# Side-chain swaps in a minibinder against a leotiomyceta SSCRP protein

The target is an SSCRP protein from leotiomyceta, possibly a single domain of it.

Target sequence: MQIKGVLFTLPFLSAVLASPAPAPVPAPVPASVPIGYGQQLQNGDQANHWVVWIEGQSACPKSITLSKLTESPCNIDFSFNGGTYHLADCGSDNEPRSVVQNGGGSKSCSRDNRKITCHNSIHDIVKHGKCT

Starting binder: LSLDLRSMTEEEFEELFRNSPGRDEEIVARFQEVRRELDASLPRGSDDYDGPLSDADYYLYRYADLFLMRIARRRAA

The predicted pose of the binder on its target:
């Protein structure tokens, strides 16, 4: 026996018109890590880049390369420990002044001038600072 | 008022940057020469090294970048 065409599925239409389920709660943002940042050396031109790493760990094996030194390193996403970040508040000197965790908060950066010589890389690093 | 790149203040580096447009390549070459001397004085004997920089030595690297940025902007124009 066929279901009556005119009355068919009205109960289904009511289910569709029910109040929408609440939007899924976003996953918790991973705990932020402290960020070290600086510049590459050893290429005598624009091949050198801005770099970031987890502050407190060695930058030489585990740094992430951003823009060339002649370009802003701000607003370029990078990831550590499942969190996504970008440097922020760059001026005309391209110096970042904060770091933002996407979906989280921000931290101010402070100067911490160091020379980092990398044995297994063609680039040494001059640390500018850290964002903690 | 020092002409020794390793003993200059930030203000002296800034004045050099402001007052030397058109000499950027010459100045970068000088910065690279002084940087080689600095690199030769750093400790060697481990795989990696990480040590502090004086303010003057940090500004030496930093202002070399500012001159390179000005060169790059001029060449892109």
């Amino acid at each position: 026996m066929q279901i009556k065409g005119v009355l068919f599925t009205l109960p289904f239409l009511s289910a569709v018109l029910a109040s929408p389920a609440p939007a899924p709660v976003p996953a918790p943002v991973p705990a932020s890590v402290p960020i070290g940042y600086g510049q590459q050396l050893q290429n005598g031109d624009q091949a050198n880049h801005w770099v970031v790493w987890i502050e407190g760990q060695s930058a030489c094996p585990k740094s992430i390369t951003l823009s060339k030194l002649t370009e802003s390193p701000c607003n370029i996403d990078f990831s550590f420990n499942g969190g996504t970040y970008h440097l922020a508040d760059c001026g005309s000197d391209n110096e970042p002044r904060s770091v933002v965790q996407n979906g989280g908060g921000s931290k101010s950066c402070s100067r911490d001038n160091r020379k980092i010589t990398c044995h297994n890389s063609i680039h040494d690093i001059v640390k500018h600072g850290k964002c903690t | 008022l020092s002409l020794d790149l390793r003993s200059m203040t930030e203000e002296e580096f800034e004045e050099l940057f402001r007052n030397s447009p058109g000499r950027d390549e010459e100045i970068v070459a000088r910065f690279q020469e002084v940087r080689r001397e600095l690199d030769a004085s750093l400790p060697r004997g481990s795989d990696d090294y990480d040590g502090p920089l004086s303010d003057a030595d940090y500004y030496l690297y930093r202002y070399a970048d500012l001159f390179l940025m000005r060169i790059a902007r001029r060449r892109a124009a």

All structures and binding changes here come from computational prediction, not from experiment.

## 1. Y58E/M69I

Both swaps fell in the binder's third helix. Tyr58 lay against the target's Asn113, Val126 and His128 and hydrogen-bonded to that histidine, while Met69 rested on target Thr70.

The pair was predicted to impair binding severely, so the starting sequence remained the working design. The mutant could not be placed reliably on the target. Trading a broad ring for a short, charged side chain beside a valine was a plausible cause, though the β-branched isoleucine may also have suited the helix poorly.

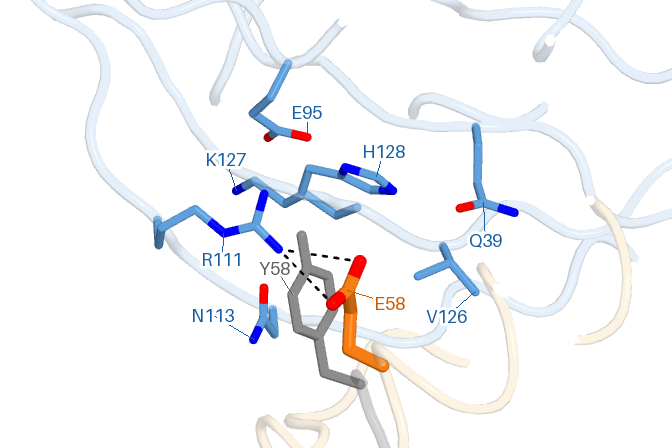
Y58E near target Asn113, Val126 and His128, with the old side chain in gray, the new one in orange and target residues in blue, as in the other close-ups. These views use one predicted model apiece and draw its polar contacts as dashes; some don't hold up in repeat predictions, and the text doesn't count them.

## 2. R30E/Y58F

Arg30, in the binder's second helix, had no lasting contact with the target. Tyr58 covered target Asn113, Val126 and His128, with a hydrogen bond to the last.

Expected affinity was essentially unchanged, and the swaps were not kept. Glu30 stayed clear of the target, and Phe58 covered the same residues without the hydrogen bond. This suggested that the ring mattered more than its hydroxyl.

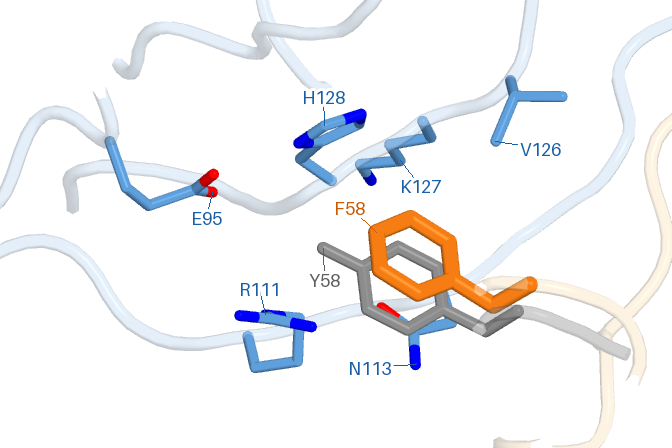
Y58F beside target Asn113, Val126 and His128.

## 3. D50W

Asp50 sat in the binder's short strand. It formed a salt bridge and a backbone hydrogen bond with target Arg114, and lay against both that arginine and Ile116.

This mutant underperformed badly in silico and was dropped. Trp50 still met Ile116 but lost Arg114. Nearby, binder Tyr49 stopped resting on target Thr117, and the hydrogen bonds of the preceding loop rearranged. A large neutral ring apparently could not replace the charge pairing, and its bulk may have disturbed the strand.

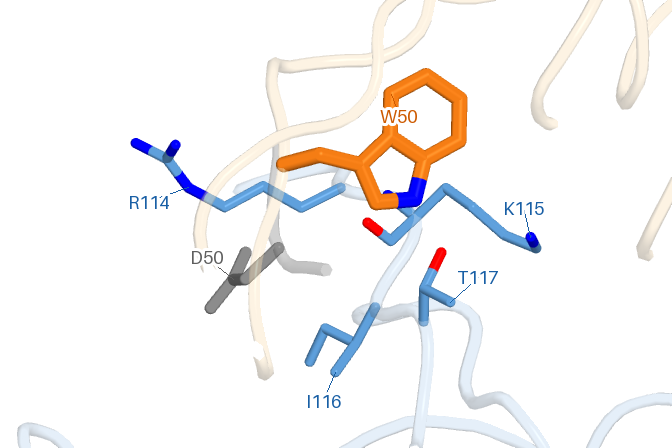
D50W alongside target Arg114, Lys115, Ile116 and Thr117.

## 4. Y58H

Here the binder's Tyr58, which spanned target Asn113, Val126 and His128, gave way to histidine.

The swap was expected to reduce affinity and was set aside. His58 touched the same residues, but hydrogen-bonded to the backbone of target Lys127 in place of His128. Since phenylalanine had been tolerated, the smaller, more polar imidazole probably made a poorer cover for this patch than a six-membered ring.

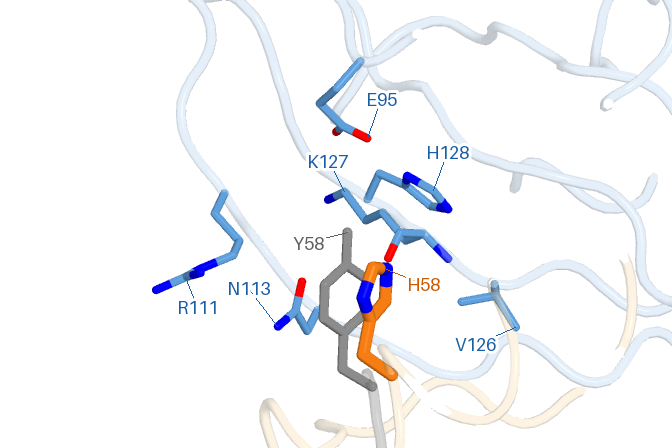
Y58H with target Asn113, Val126, Lys127 and His128.

## 5. Y61M

One helical turn further along the binder, Tyr61 nestled against the target's Leu41, Lys115 and Val126.

Methionine was predicted to impair binding, and tyrosine stayed. Met61 reached Leu41 and Val126 but not Lys115, and new contacts from binder Arg35 and Arg62 evidently did not compensate. A flat ring can lie along a lysine's hydrocarbon stem while also covering aliphatic neighbors, which a thin, flexible chain probably did less well.

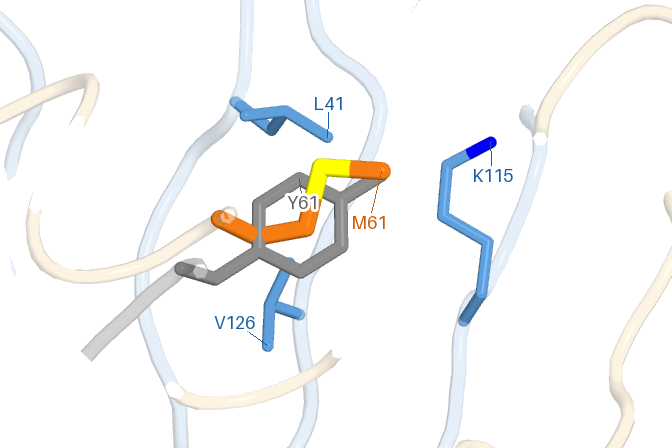
Y61M among target Leu41, Lys115 and Val126.

## 6. D50E/L53W

The binder's Asp50 paired with target Arg114 and touched Ile116. Leu53, in the loop after the strand, shared a backbone hydrogen bond with target Asn113 and leaned on Asn113, Arg114 and Lys115.

In silico, the mutant fell far below the working design and was rejected. No dependable binding mode emerged. Glutamate kept the charge but lengthened the side chain, and tryptophan added considerable bulk, so either could have upset the fit along the target's strand.

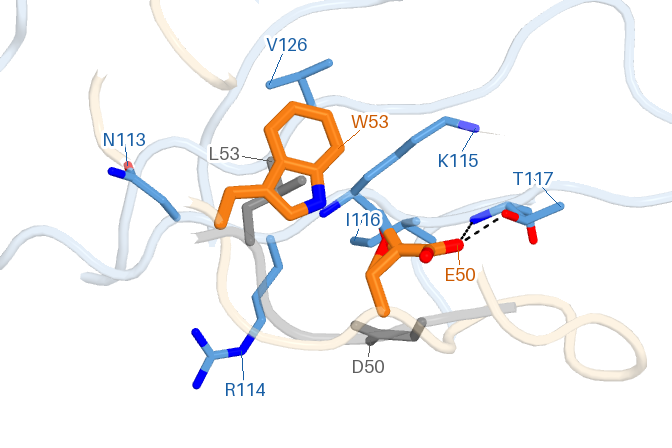
D50E/L53W along the target stretch from Asn113 to Thr117.

## 7. D65T

Asp65, in the binder's third helix, hydrogen-bonded to target Gln39.

Threonine was predicted to improve binding, and this mutant became the working design. Thr65 kept the bond to Gln39 and also settled against target Asn48 and Leu69. Binder Met69 reached Asn48 too, and binder Arg35 bonded to the backbone of target Gln42. Removing a carboxylate, which is costly to shield from water, probably let this part of the helix sit more snugly.

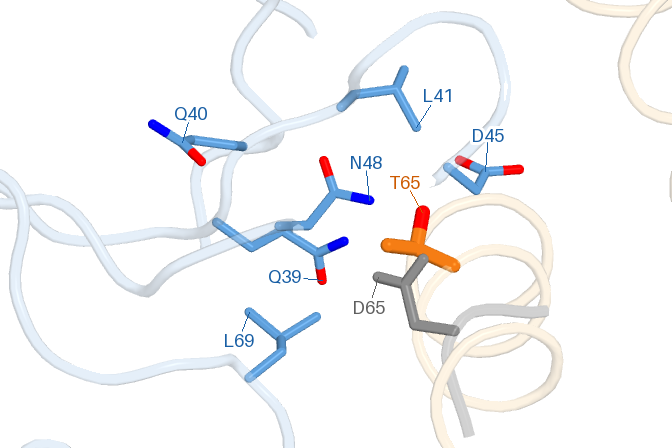
D65T near target Gln39, Asn48 and Leu69, with the old binder laid onto the new pose.

## 8. D48A/R62M

Asp48, in the loop before the binder's strand, touched target Cys60 and hydrogen-bonded to the backbone of His119. Binder Arg62 formed a salt bridge with target Glu95 and lay against His128.

A large drop in affinity was expected, and neither swap was retained. Ala48 made no persistent contact, and Met62 only grazed target Gln39. Polar anchors had vanished from separate parts of the interface, so the loss could not be assigned to one alone.

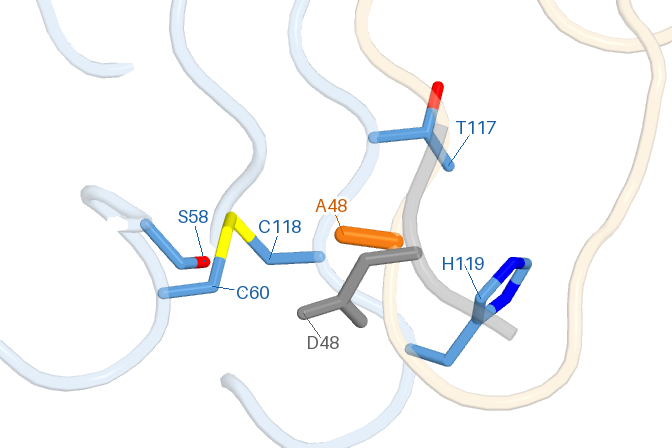
D48A near target Ser58, Cys60 and His119.

## 9. Y58L/R62N

These swaps replaced binder neighbors that shared the target's His128. Tyr58 also covered target Asn113 and Val126, and Arg62 paired with Glu95.

The combination underperformed by a wide margin in silico and was discarded. Leu58 kept Asn113 and His128 but missed Val126, while Asn62 merely brushed Gln39 and His128. The binder shifted, and its Asp48 lost the bond to target His119. Shortening both side chains and removing the salt bridge likely left the helix poorly braced.

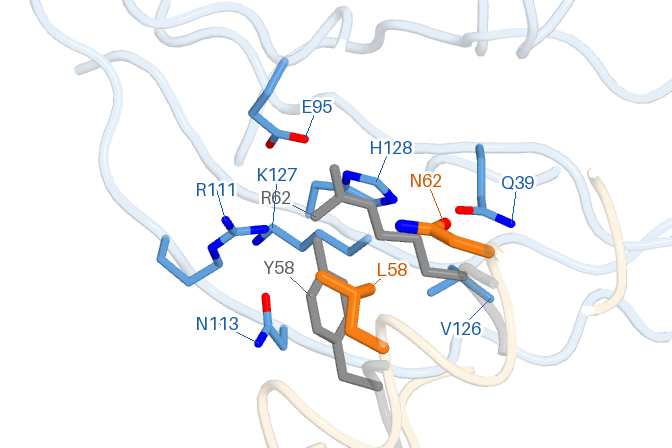
Y58L/R62N facing target Glu95, Asn113, Val126 and His128.

## 10. F17W/T65G

Phe17, in the binder's first helix, made no sustained contact with the target. Thr65 bonded to target Gln39 and touched Asn48 and Leu69.

Together the swaps were expected to enhance affinity, and both entered the working design. Trp17 just skimmed target Thr70, while Gly65 hydrogen-bonded through its backbone to target Asn48. Binder Met69 moved off target Leu69 and Thr70 and onto Ala47 and Lys68, and binder Leu53 lost its packing against target Asn113. Glycine usually destabilizes a helix, but here it may have allowed a closer approach. Its contribution could not be separated from the tryptophan's.

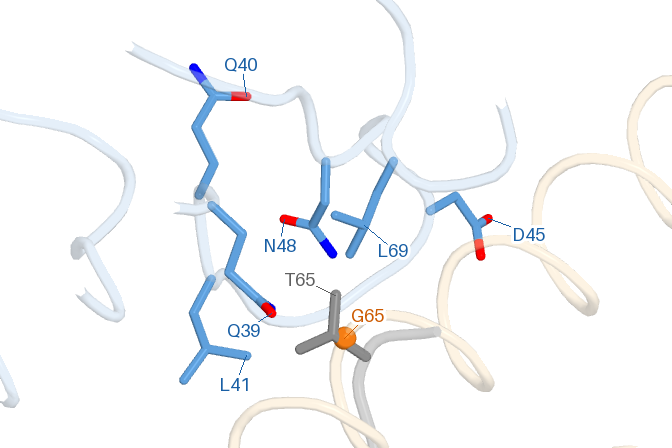
T65G near target Gln39, Asn48 and Leu69.

## 11. L53D/Y59E

The binder's Leu53 lay against target Arg114 and Lys115, with a backbone bond to Asn113. Tyr59, in the third helix, had only slight contact with target Arg111.

Predicted binding was greatly impaired, and the working design stood. The model found no convincing placement for the mutant. Acids might seem natural partners for these basic residues, but arginine and lysine also have nonpolar stems, which leucine may have been exploiting. Glu59 could have contributed to the loss as well.

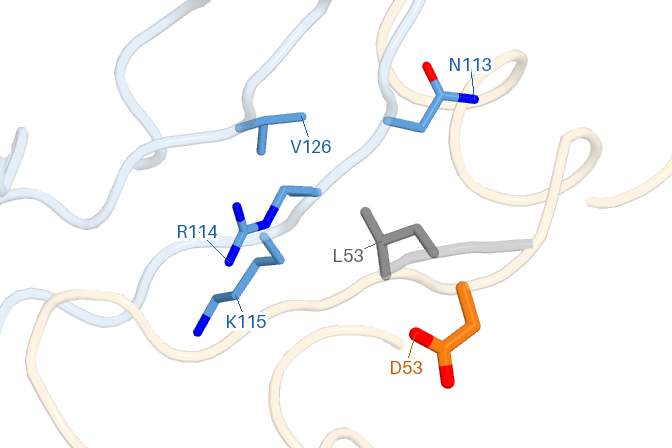
L53D beside target Asn113, Arg114 and Lys115.

## 12. G45S/L53Q

Gly45, in the loop leading to the binder's strand, lightly touched target His119. Leu53 rested on target Arg114 and Lys115.

This pair fared far worse in silico and was not carried forward. The bound arrangement was too uncertain to read contacts from. Glutamine may have been too polar to stand in for leucine, or serine may have disfavored a loop shape that glycine allowed.

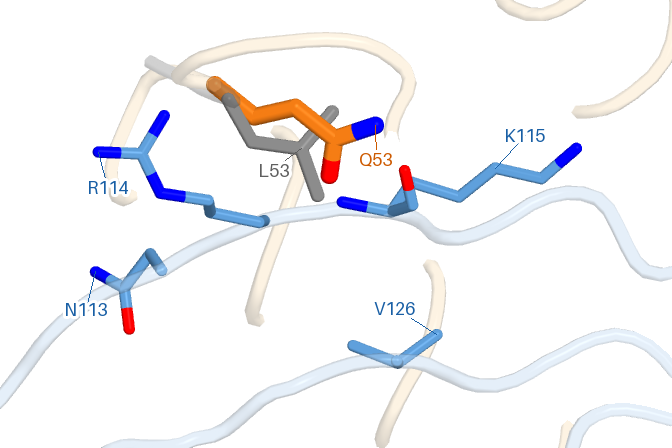
L53Q beside target Asn113, Arg114 and Lys115.

## 13. P52W

Pro52, at the end of the binder's strand, made only glancing contact with target Asn113 and Arg114.

Tryptophan was expected to reduce affinity sharply, so proline stayed. Trp52 touched the same residues just as lightly, and binder Asp55 and Tyr61 even gained hydrogen bonds. The contacts did not explain the result. Proline's rigidity may have helped hold the strand and the following loop in shape.

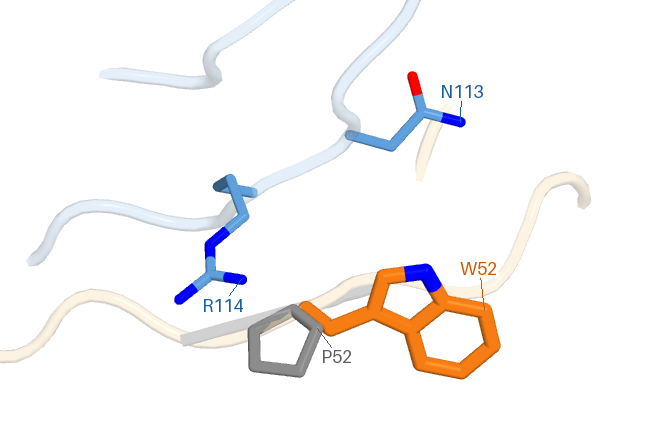
P52W next to target Asn113 and Arg114.

## 14. L42A/L53Y

Both of these binder loop leucines lay against target Lys115. Leu53 also touched target Arg114 and shared a backbone bond with Asn113.

The swaps were predicted to impair binding heavily and were abandoned. Ala42 lost touch with the target, and Tyr53 retained only Lys115. The binder moved, its Asp50 losing the backbone bond to Arg114 and the contact with Ile116. Despite a new salt bridge from binder Glu10 to target Arg111, shrinking one leucine and enlarging the other seemed to spoil the fit around the lysine.

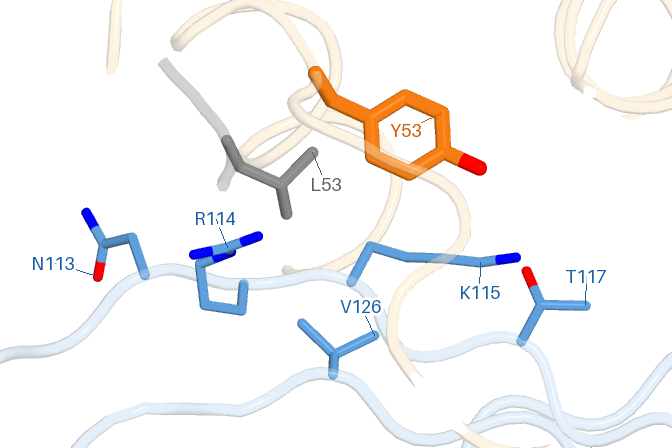
L53Y with target Asn113, Arg114 and Lys115.

## 15. Q32D/R73E

Gln32, in the binder's second helix, grazed target Asn43. Arg73, near the end of the third helix, hydrogen-bonded to target Thr70.

The mutant outperformed the working design in silico and replaced it. Asp32 had no regular target contact. Glu73 kept a hydrogen bond to Thr70 and now also lay against it, as did binder Leu66. Reversing the charge near target Lys68 may have helped, although no salt bridge appeared and neither swap was tried alone.

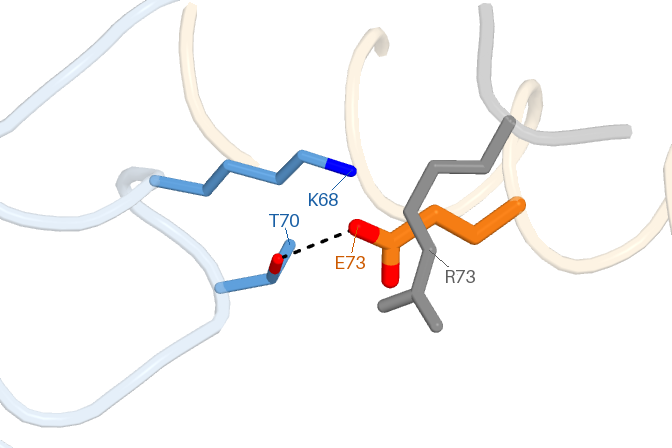
R73E near target Lys68 and Thr70.

## 16. D48I

The binder's Asp48 sat against target Cys60 and hydrogen-bonded to the backbone of His119.

Expected affinity fell steeply, and the swap was rejected. Ile48 lost both interactions and only brushed target Ser58. Binder Ser46 also let go of target His119, and binder Tyr49 slipped off Thr117. Like the earlier alanine, isoleucine had no side-chain hydrogen-bond acceptor, which suggested that aspartate had been pinning this loop in place.

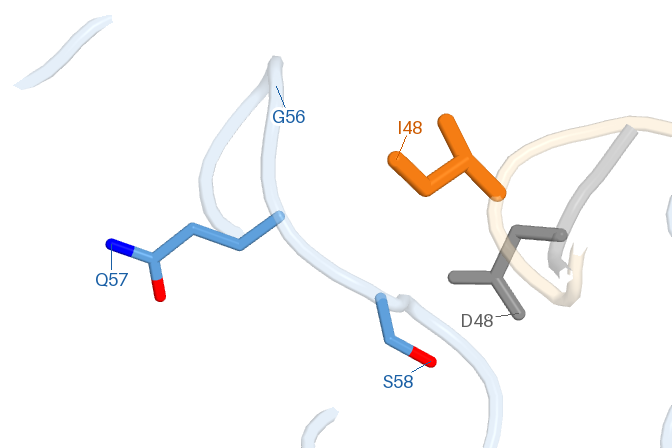
D48I near target Gly56, Gln57 and Ser58, with the old binder laid onto the new pose.

## The resulting design and what the target favors

The best design was mutant 15, carrying F17W/Q32D/D65G/R73E relative to the start. It was predicted to bind far better than the starting binder, with a confidently modelled interface.

Final sequence: LSLDLRSMTEEEFEELWRNSPGRDEEIVARFDEVRRELDASLPRGSDDYDGPLSDADYYLYRYAGLFLMRIAERRAA

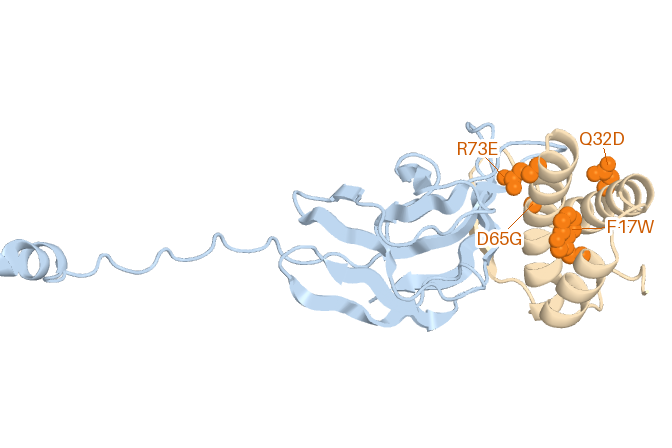
The whole final complex, with the target in pale blue, the binder in pale orange and side chains that differ from the start as orange spheres.

The predictions favored preserving the binder segment whose Tyr49, Gly51 and Leu53 paired backbones with target Thr117, Lys115 and Asn113. Around it, they favored aspartate at binder position 48 for target His119, aspartate at 50 for target Arg114, and proline at 52. Leucines at 42 and 53 appeared to suit target Lys115, though they were only changed alongside other swaps.

On the third helix, the modelled preference was for tyrosine or phenylalanine at 58 over target Val126 and His128, and tyrosine at 61 against target Leu41 and Lys115. Arg62 paired with target Glu95 and seemed worth keeping, again on evidence from double swaps. The predicted gains came with a small, uncharged residue at 65 and with glutamate at 73 facing target Thr70, although Gly65 and Glu73 shared their credit with Trp17 and Asp32.

The predictions argued against bulky or hydrophobic replacements at 48, 50 and 52, against giving up the six-membered rings at 58 and 61, and, less certainly, against polar or aromatic residues at 53.